The surface this binder covers is the exposed edge of a β-sheet, together with the hydrophobic face and loops beside it, on molybdopterin-guanine dinucleotide biosynthesis protein B from an unclassified deltaproteobacterium. The binder is a 68-residue miniprotein. All structures here are models, and each effect on binding is calculated rather than measured.

The target sequence is: MSQEIPVLSIIGRQNSGKTTAVVNLVPLLKARGLTVATAKHTHHGYEMDTEGKDSWRHHQAGAAAVAVVGPTTGVLFIDRPADPLSTLRSGTAGAFDVILAEGFRSESYARVVCCPPGTSEPAEPRDATGAIALLVRECASEPTSPTPTFAADAAGFERLADLIVAWLGR

The starting binder is: SKRYAALFTHKGKKDGDIIPLILKDKDGEELPVILRFKKKGNILTMRFEWYDENGKFMTLTIEKDLND

Predicted starting complex, target first:
Amino acid sequence: MSQEIPVLSIIGRQNSGKTTAVVNLVPLLKARGLTVATAKHTHHGYEMDTEGKDSWRHHQAGAAAVAVVGPTTGVLFIDRPADPLSTLRSGTAGAFDVILAEGFRSESYARVVCCPPGTSEPAEPRDATGAIALLVRECASEPTSPTPTFAADAAGFERLADLIVAWLGR
Amino acid sequence: SKRYAALFTHKGKKDGDIIPLILKDKDGEELPVILRFKKKGNILTMRFEWYDENGKFMTLTIEKDLND
């Protein structure tokens, strides 16, 4: 009997920095002791060469599993550890601690919203529902929302990773 | 580490449908995975189930809004 793994969506408009956020967060969450899987929603059919660009970046960032979900098809990638002894040393072999879902905007997941450049407001106001954090870039204004807001830069991703760990109850 | 992959389809799947998948790495080594579907309204839940190299049960579950 498996428990459901928490899912955190990273949403925003095309080119809002969603992939960059996932790529930065995966290693930061792993550095905090978490095992991370990712999923990606795409509006296009998947071909290994074409759609692998974003999912390849997730893998290169250290995601142990990646699910790419298109309109009718998808692809699943799973990495096996190279060193089974590291699993024994950790004592925590098994399930992922969290899934970072790039997209999946219409689903009811908790979410991080990547705002358009120059603003701390989501492009779609209803995206703020269920948001645990906002990511902002090229924005000098102070945030007006009570939602935790982070710059989409190295320091901001570190603080966002801390918030995600707290959100997971760790 | 070795990377296993396979394509899958969710088109036309109904509540309770089960698809066996065989993921393969670059050397042809196989990793069996079960894909289970649950459907409630327009939300299709996909649960991938497999065993790791130590025999531990692994799952990954993701939802898709079929209206999206």

The binder's first strand pairs with the target's edge strand through backbone hydrogen bonds to Gly74, Leu76 and Ile78, while its fifth strand runs past target Phe96, Phe104 and Tyr109. Every swap is made in the binder, and each mutant is built on and compared with the working design, the best one so far.

## Position 8

Binder Phe8, in the first strand, hydrogen-bonds to the backbone of target Gly74 and rests against Gly74, Val75 and Leu76. What does Phe8→Leu do?

Computed binding goes down, and the starting binder remains the working design. The mutant cannot be placed reliably on the target, so its contacts are unknown. Leucine is also hydrophobic, but its forked side chain may fit poorly where the flat ring lay.

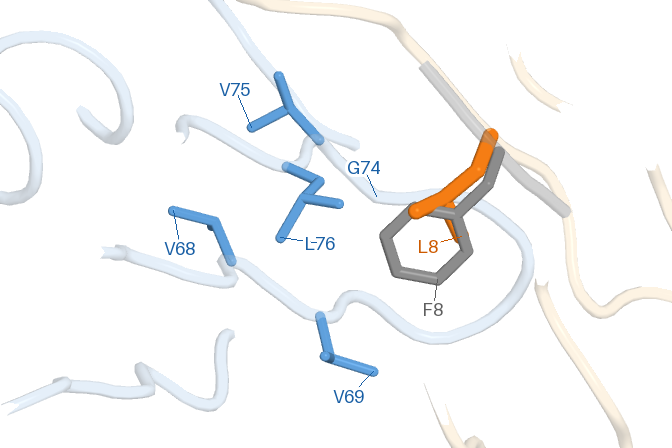
Phe8→Leu beside target Gly74, Val75 and Leu76, with the old side chain gray, the new one orange and target residues blue. The close-ups each come from a single predicted structure, whose polar contacts are dashed; the text follows the consensus of the predictions, so the two can differ.

## Position 62

In the fifth strand, binder Ile62 touches target Ala39, Phe104 and Tyr109. Does moving its branch point, with Ile62→Leu, matter?

The swap is predicted to strengthen binding and enters the working design. Leu62 keeps Ala39 and Phe104 but leaves Tyr109. Binder Glu63 gains hydrogen bonds to target Ser106 and Ser108, while binder Asp65 and Asp68 lose theirs to the same loop. Leucine may let the strand settle more favorably there.

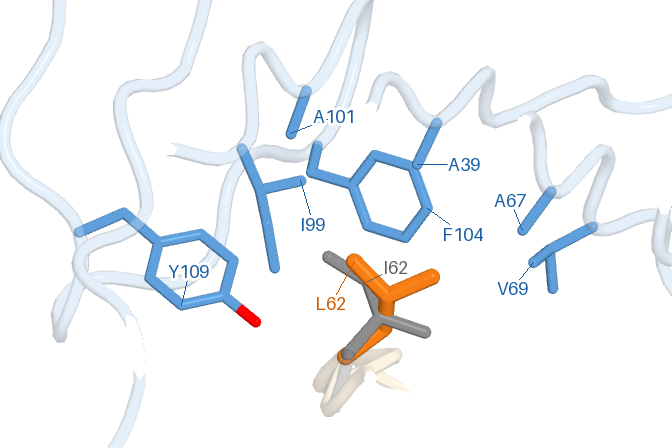
Ile62→Leu with target Ala39, Phe104 and Tyr109.

## Position 23

Binder Leu23 reaches from the second strand to target Leu76 and Ile78. How does the more flexible side chain of Leu23→Met fare?

Predicted binding is about the same, so leucine stays. Met23 keeps both partners and adds target Phe77, but binder Glu63 loses its serine hydrogen bonds as the fifth strand's contacts rearrange. An extra contact need not mean a better interface.

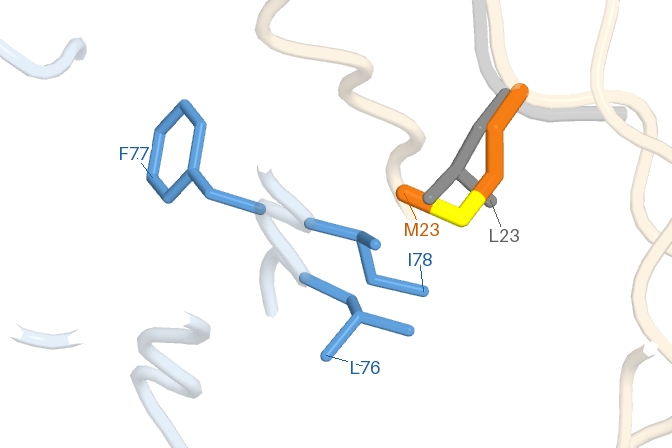
Leu23→Met with target Leu76, Phe77 and Ile78.

## Positions 3 and 6

In the binder's first strand, Arg3 lies against target His59 and Phe77, and Ala6 pairs with the backbone of target Leu76. What follows from Arg3→Tyr + Ala6→Ile?

The result is a large predicted loss, and both swaps are dropped. No dependable bound arrangement emerges. Added bulk might obstruct strand pairing, or the lost charge might matter, but this mutant cannot separate the swaps.

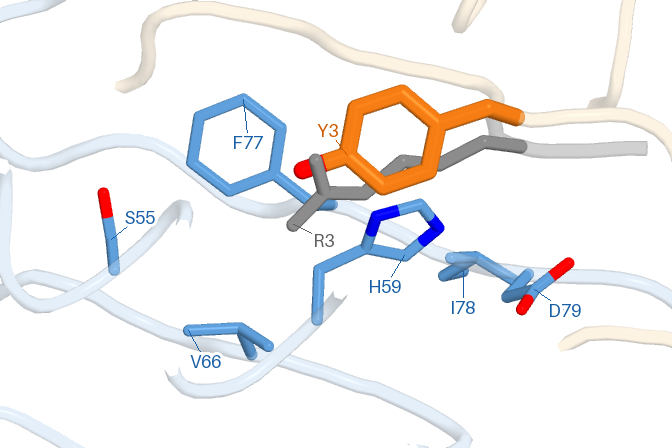
Arg3→Tyr with target His59, Phe77 and Asp79.

## Position 4

Binder Tyr4 pairs with the backbone of target Ile78 and leans on target Arg80. Isoleucine generally suits β-strands, so how does Tyr4→Ile do?

The modelled interface deteriorates sharply, and tyrosine is retained. Again the binder's placement is too uncertain to read. Plausibly, an aromatic ring with a hydroxyl accommodates arginine in a way that a short aliphatic group cannot.

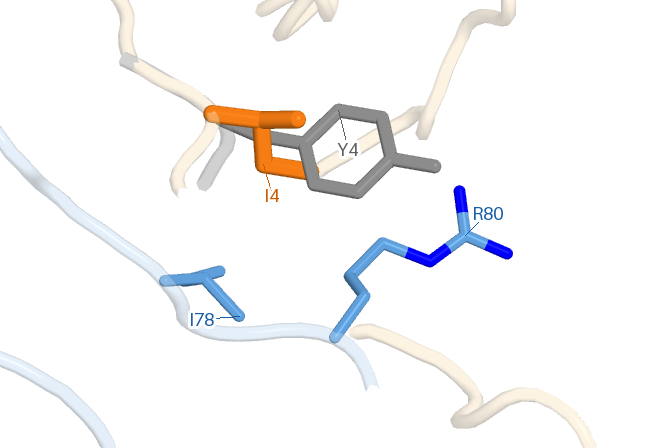
Tyr4→Ile with target Ile78 and Arg80.

## Positions 46 and 53

On the binder's fourth strand, Met46 touches target Val69, and Glu53 touches target Pro81 and Thr87. What comes of Met46→Leu + Glu53→Asp?

Computed binding goes up, and both swaps are carried forward. Leu46 has no lasting contact with the target, whereas Asp53 forms a salt bridge with target Arg80, which binder Leu31 now also touches. The shorter acid may position its charge better, though neither swap is tested alone.

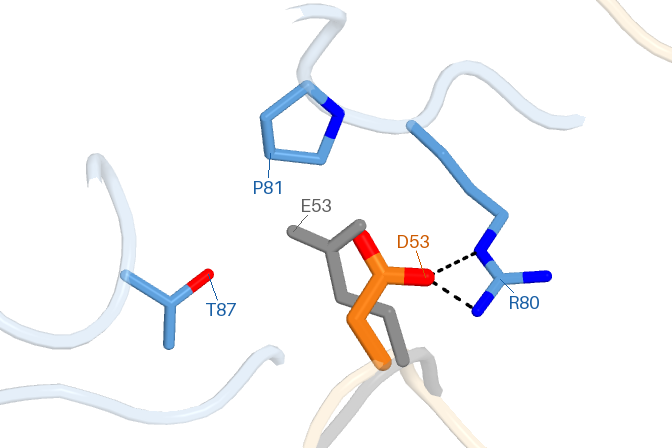
Glu53→Asp with target Arg80, Pro81 and Thr87.

## Position 6

Binder Ala6 contributes backbone hydrogen bonding to target Leu76. What is the effect of Ala6→Val by itself?

Predicted binding is weaker, so alanine stays. Val6 preserves the backbone bond, but binder Arg3 loses a salt bridge that it makes to target Asp49 in the working design. A branched side chain may crowd this position, which would also fit the earlier mutant containing isoleucine here.

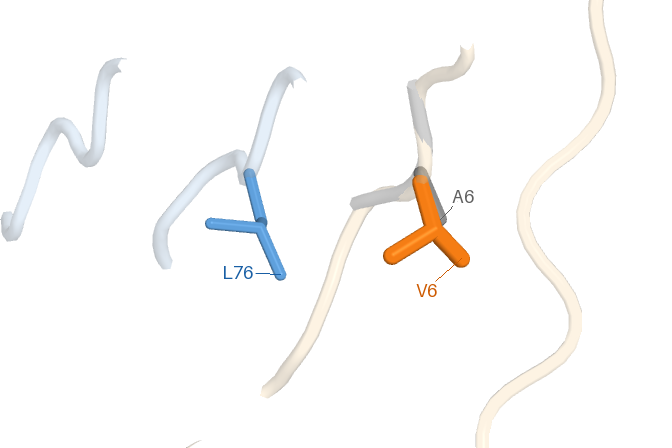
Ala6→Val beside target Leu76.

## Positions 3 and 23

Besides that salt bridge, binder Arg3 contacts target His59 and Phe77, while binder Leu23 covers target Leu76 and Ile78. How conservative is Arg3→Lys + Leu23→Ile in practice?

Computed binding falls steeply, and the pair is discarded. Lys3 keeps His59, leaves Phe77 and trades target Asp49 for Asp79. Ile23 loses Leu76 and only grazes Ile78. Either change could be responsible, since preserving charge or hydrophobicity does not preserve shape and reach.

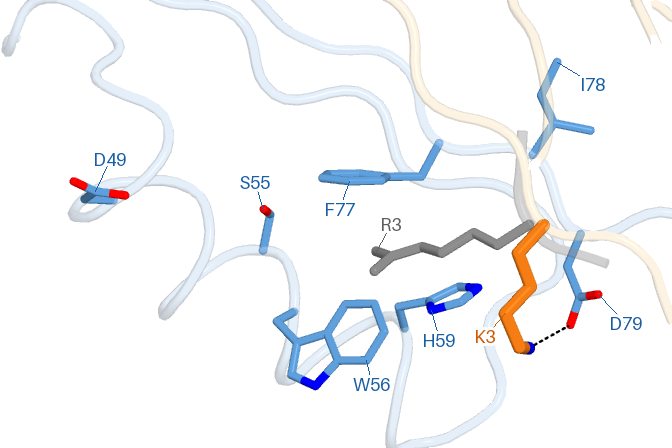
Arg3→Lys with target Asp49, His59, Phe77 and Asp79.

## Position 7

Binder Leu7, in the first strand, sits against target Met48 and Val75. What happens with the smaller, more polar Leu7→Thr?

The predicted effect is negligible, and leucine remains. Thr7 touches only Val75, and binder Thr9 and His10 lose hydrogen bonds to the backbone of target Thr72 and Pro71, respectively. A large hydrophobic group seems optional here.

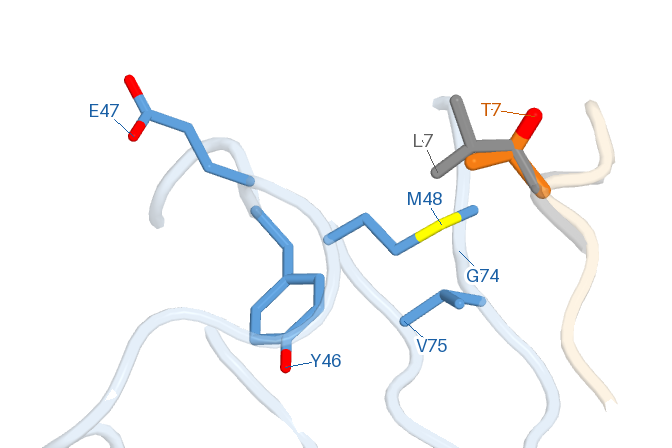
Leu7→Thr with target Tyr46, Met48 and Val75.

## Position 9

At the end of the first strand, binder Thr9 hydrogen-bonds to the backbone of target Thr72. Where does Thr9→Leu lead?

It is predicted to weaken binding greatly and is set aside. Leu9 merely brushes target Thr72 and Thr73. Binder His10 loses its bond to target Pro71, and contacts shift at the fifth strand's end. A bulky nonpolar group probably sits badly beside this polar turn.

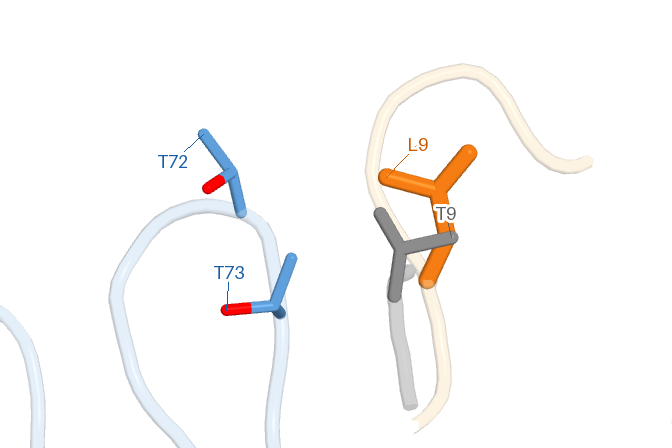
Thr9→Leu with target Thr72 and Thr73.

## Position 52

Binder Asp52, in the fourth strand, makes only glancing contact with target Arg80, Ala93 and Gly94. What does exchanging its charge for a ring, Asp52→Phe, bring?

It brings a predicted gain, and the mutant becomes the working design. Phe52 lies against target Arg80 and Thr87. The ring likely covers surface that aspartate left open, including the nonpolar stretch of the arginine side chain.

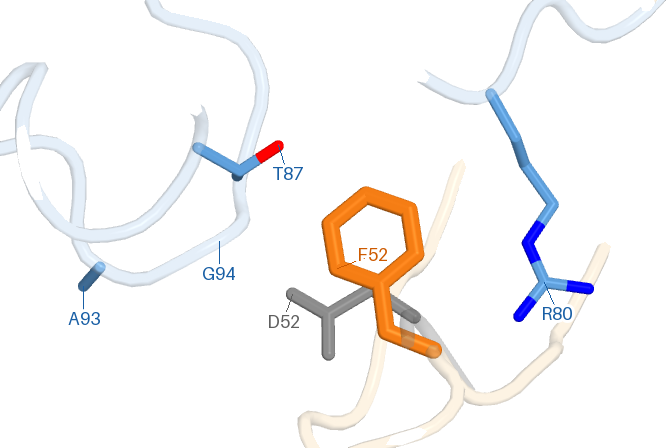
Asp52→Phe with target Arg80, Thr87, Ala93 and Gly94.

## Positions 11 and 58

Binder Lys11, in a loop, touches target Thr72 and bonds to its backbone. Binder Met58, in the fifth strand, covers target Gly94, Ala95 and Phe96. How does shortening both, with Lys11→Ser + Met58→Thr, turn out?

Computed binding hardly moves, and neither swap is kept. Ser11 retains the Thr72 contacts, while Thr58 gives up Ala95 but hydrogen-bonds to the Gly94 backbone. Binder Thr9 and Leu7 lose contacts with target Thr72 and Tyr46, respectively. Gains and losses may cancel.

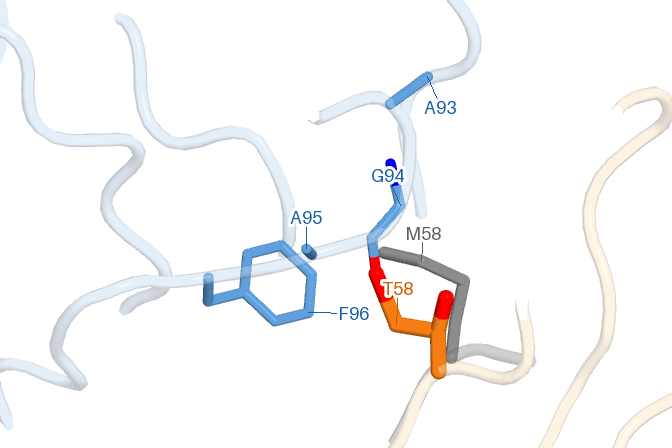
Met58→Thr with target Gly94, Ala95 and Phe96.

## Position 51

Binder Tyr51 lies in the fourth strand and makes no persistent contact with the target. Does Tyr51→Lys make any difference?

The modelled interface improves, and lysine joins the working design. Lys51 has no persistent contact either, and binder Ser1 and Leu7 lose touch with target Pro81 and Tyr46, respectively. The contacts do not explain this result.

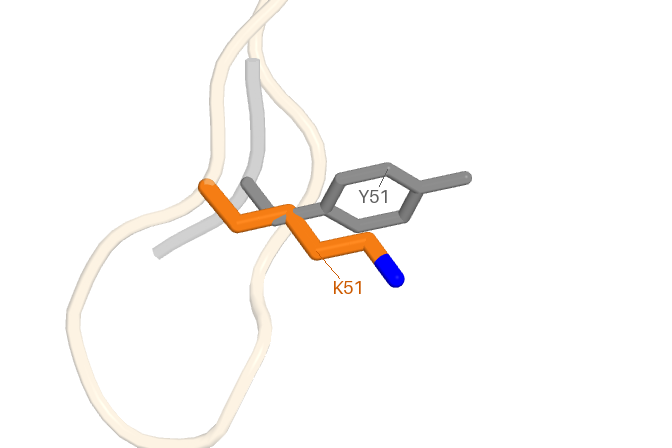
Tyr51→Lys, with no target residue near enough to be drawn.

## Position 9 again

Binder Thr9 hydrogen-bonds to the backbone of target Thr72 in the working design. What about Thr9→Asn?

Predicted binding is essentially unchanged, so threonine stays. Asn9 loses that bond and only skims target Thr72 and Thr73, while binder Leu60 picks up target Phe96. Asparagine and leucine both give up the bond, so leucine's large predicted loss more likely reflects its nonpolar bulk.

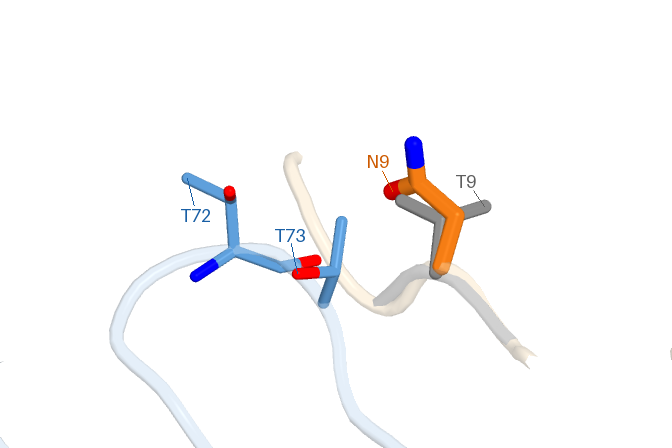
Thr9→Asn with target Thr72 and Thr73.

## Positions 7 and 52

Binder Leu7 now touches just target Val75, and binder Phe52 nestles against target Ile78, Arg80 and Pro81. What results from Leu7→Tyr + Phe52→Met?

Predicted binding weakens, and the working design stands. Tyr7 adds target Tyr46, but Met52 leaves Ile78 and makes only light contact around Arg80. Losing the ring would fit the earlier result at position 52, although tyrosine may share responsibility.

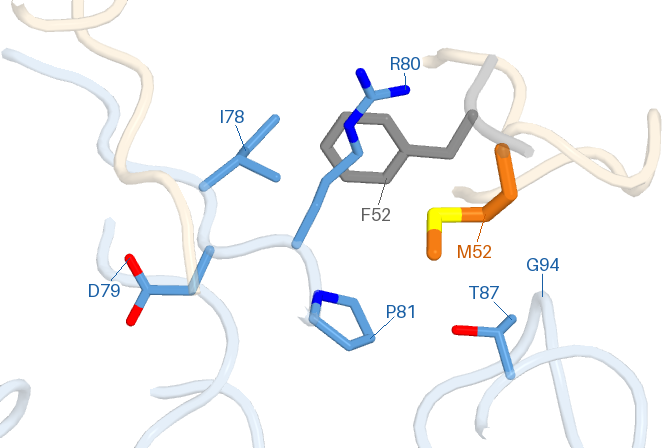
Phe52→Met with target Ile78, Arg80 and Pro81.

## Position 64

Binder Lys64, in the fifth strand, hydrogen-bonds to target His41. How does the nonpolar Lys64→Ile compare?

Computed binding holds level, and lysine is retained. Ile64 fits against target His41, Val69 and Phe104, so hydrophobic contact apparently makes up for the missing hydrogen bond.

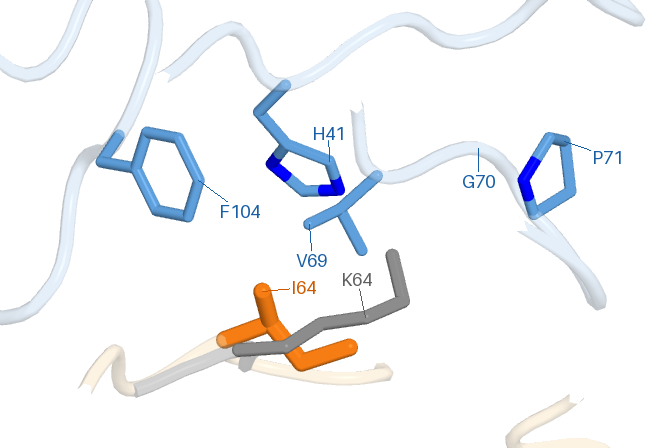
Lys64→Ile with target His41, Val69 and Phe104.

## Position 8 again

Binder Phe8 still pairs with target Gly74 and contacts Gly74, Val75 and Leu76. What does Phe8→Met do?

There is no clear change in predicted binding, and phenylalanine stays. Met8 keeps the backbone bond and the Gly74 contact, though it loses the other partners. A ring therefore seems dispensable, and unbranched methionine may adapt where leucine cannot.

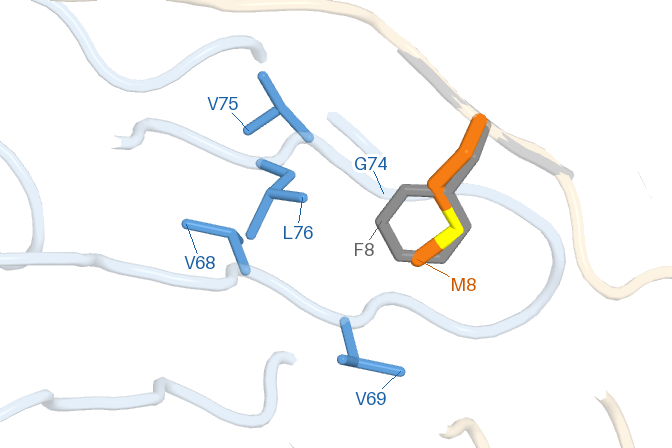
Phe8→Met with target Gly74, Val75 and Leu76.

## What this target wants

The best design overall carries Met46→Leu + Tyr51→Lys + Asp52→Phe + Glu53→Asp + Ile62→Leu. Its predicted binding is much stronger than the starting binder's, and its interface is modelled with confidence.

Its sequence is: SKRYAALFTHKGKKDGDIIPLILKDKDGEELPVILRFKKKGNILTLRFEWKFDNGKFMTLTLEKDLND

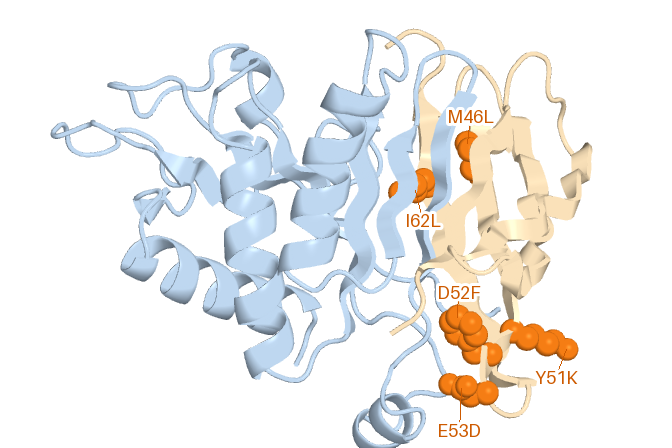
The whole final complex, with the target pale blue, the binder pale orange and side chains that differ from the start as orange spheres.

The predictions favor a first strand paired along target Gly74 to Ile78. Within the binder, they favor tyrosine at position 4 beside target Arg80, a small residue at 6, phenylalanine or methionine at 8, and a small polar residue at 9. Arginine at 3 and leucine or methionine at 23 look safest, although the predicted losses there come from paired swaps.

Around target Arg80, the models favor a ring at binder position 52 and, less certainly, aspartate at 53. Binder Phe48, Trp50, Met58 and Leu60 cover the hydrophobic face from target Leu76 and Ile78 to Phe96 and Ile99. Leucine is preferred at binder position 62 against target Ala39 and Phe104, with binder Glu63 bonding to the nearby serines. Binder position 64 accepts lysine or isoleucine, and lysine is favored at 51 for reasons that remain unclear.

What the predictions disfavor most clearly is branched aliphatic side chains at binder positions 4, 6, 8 and 9, where the binder's strand meets the target's edge.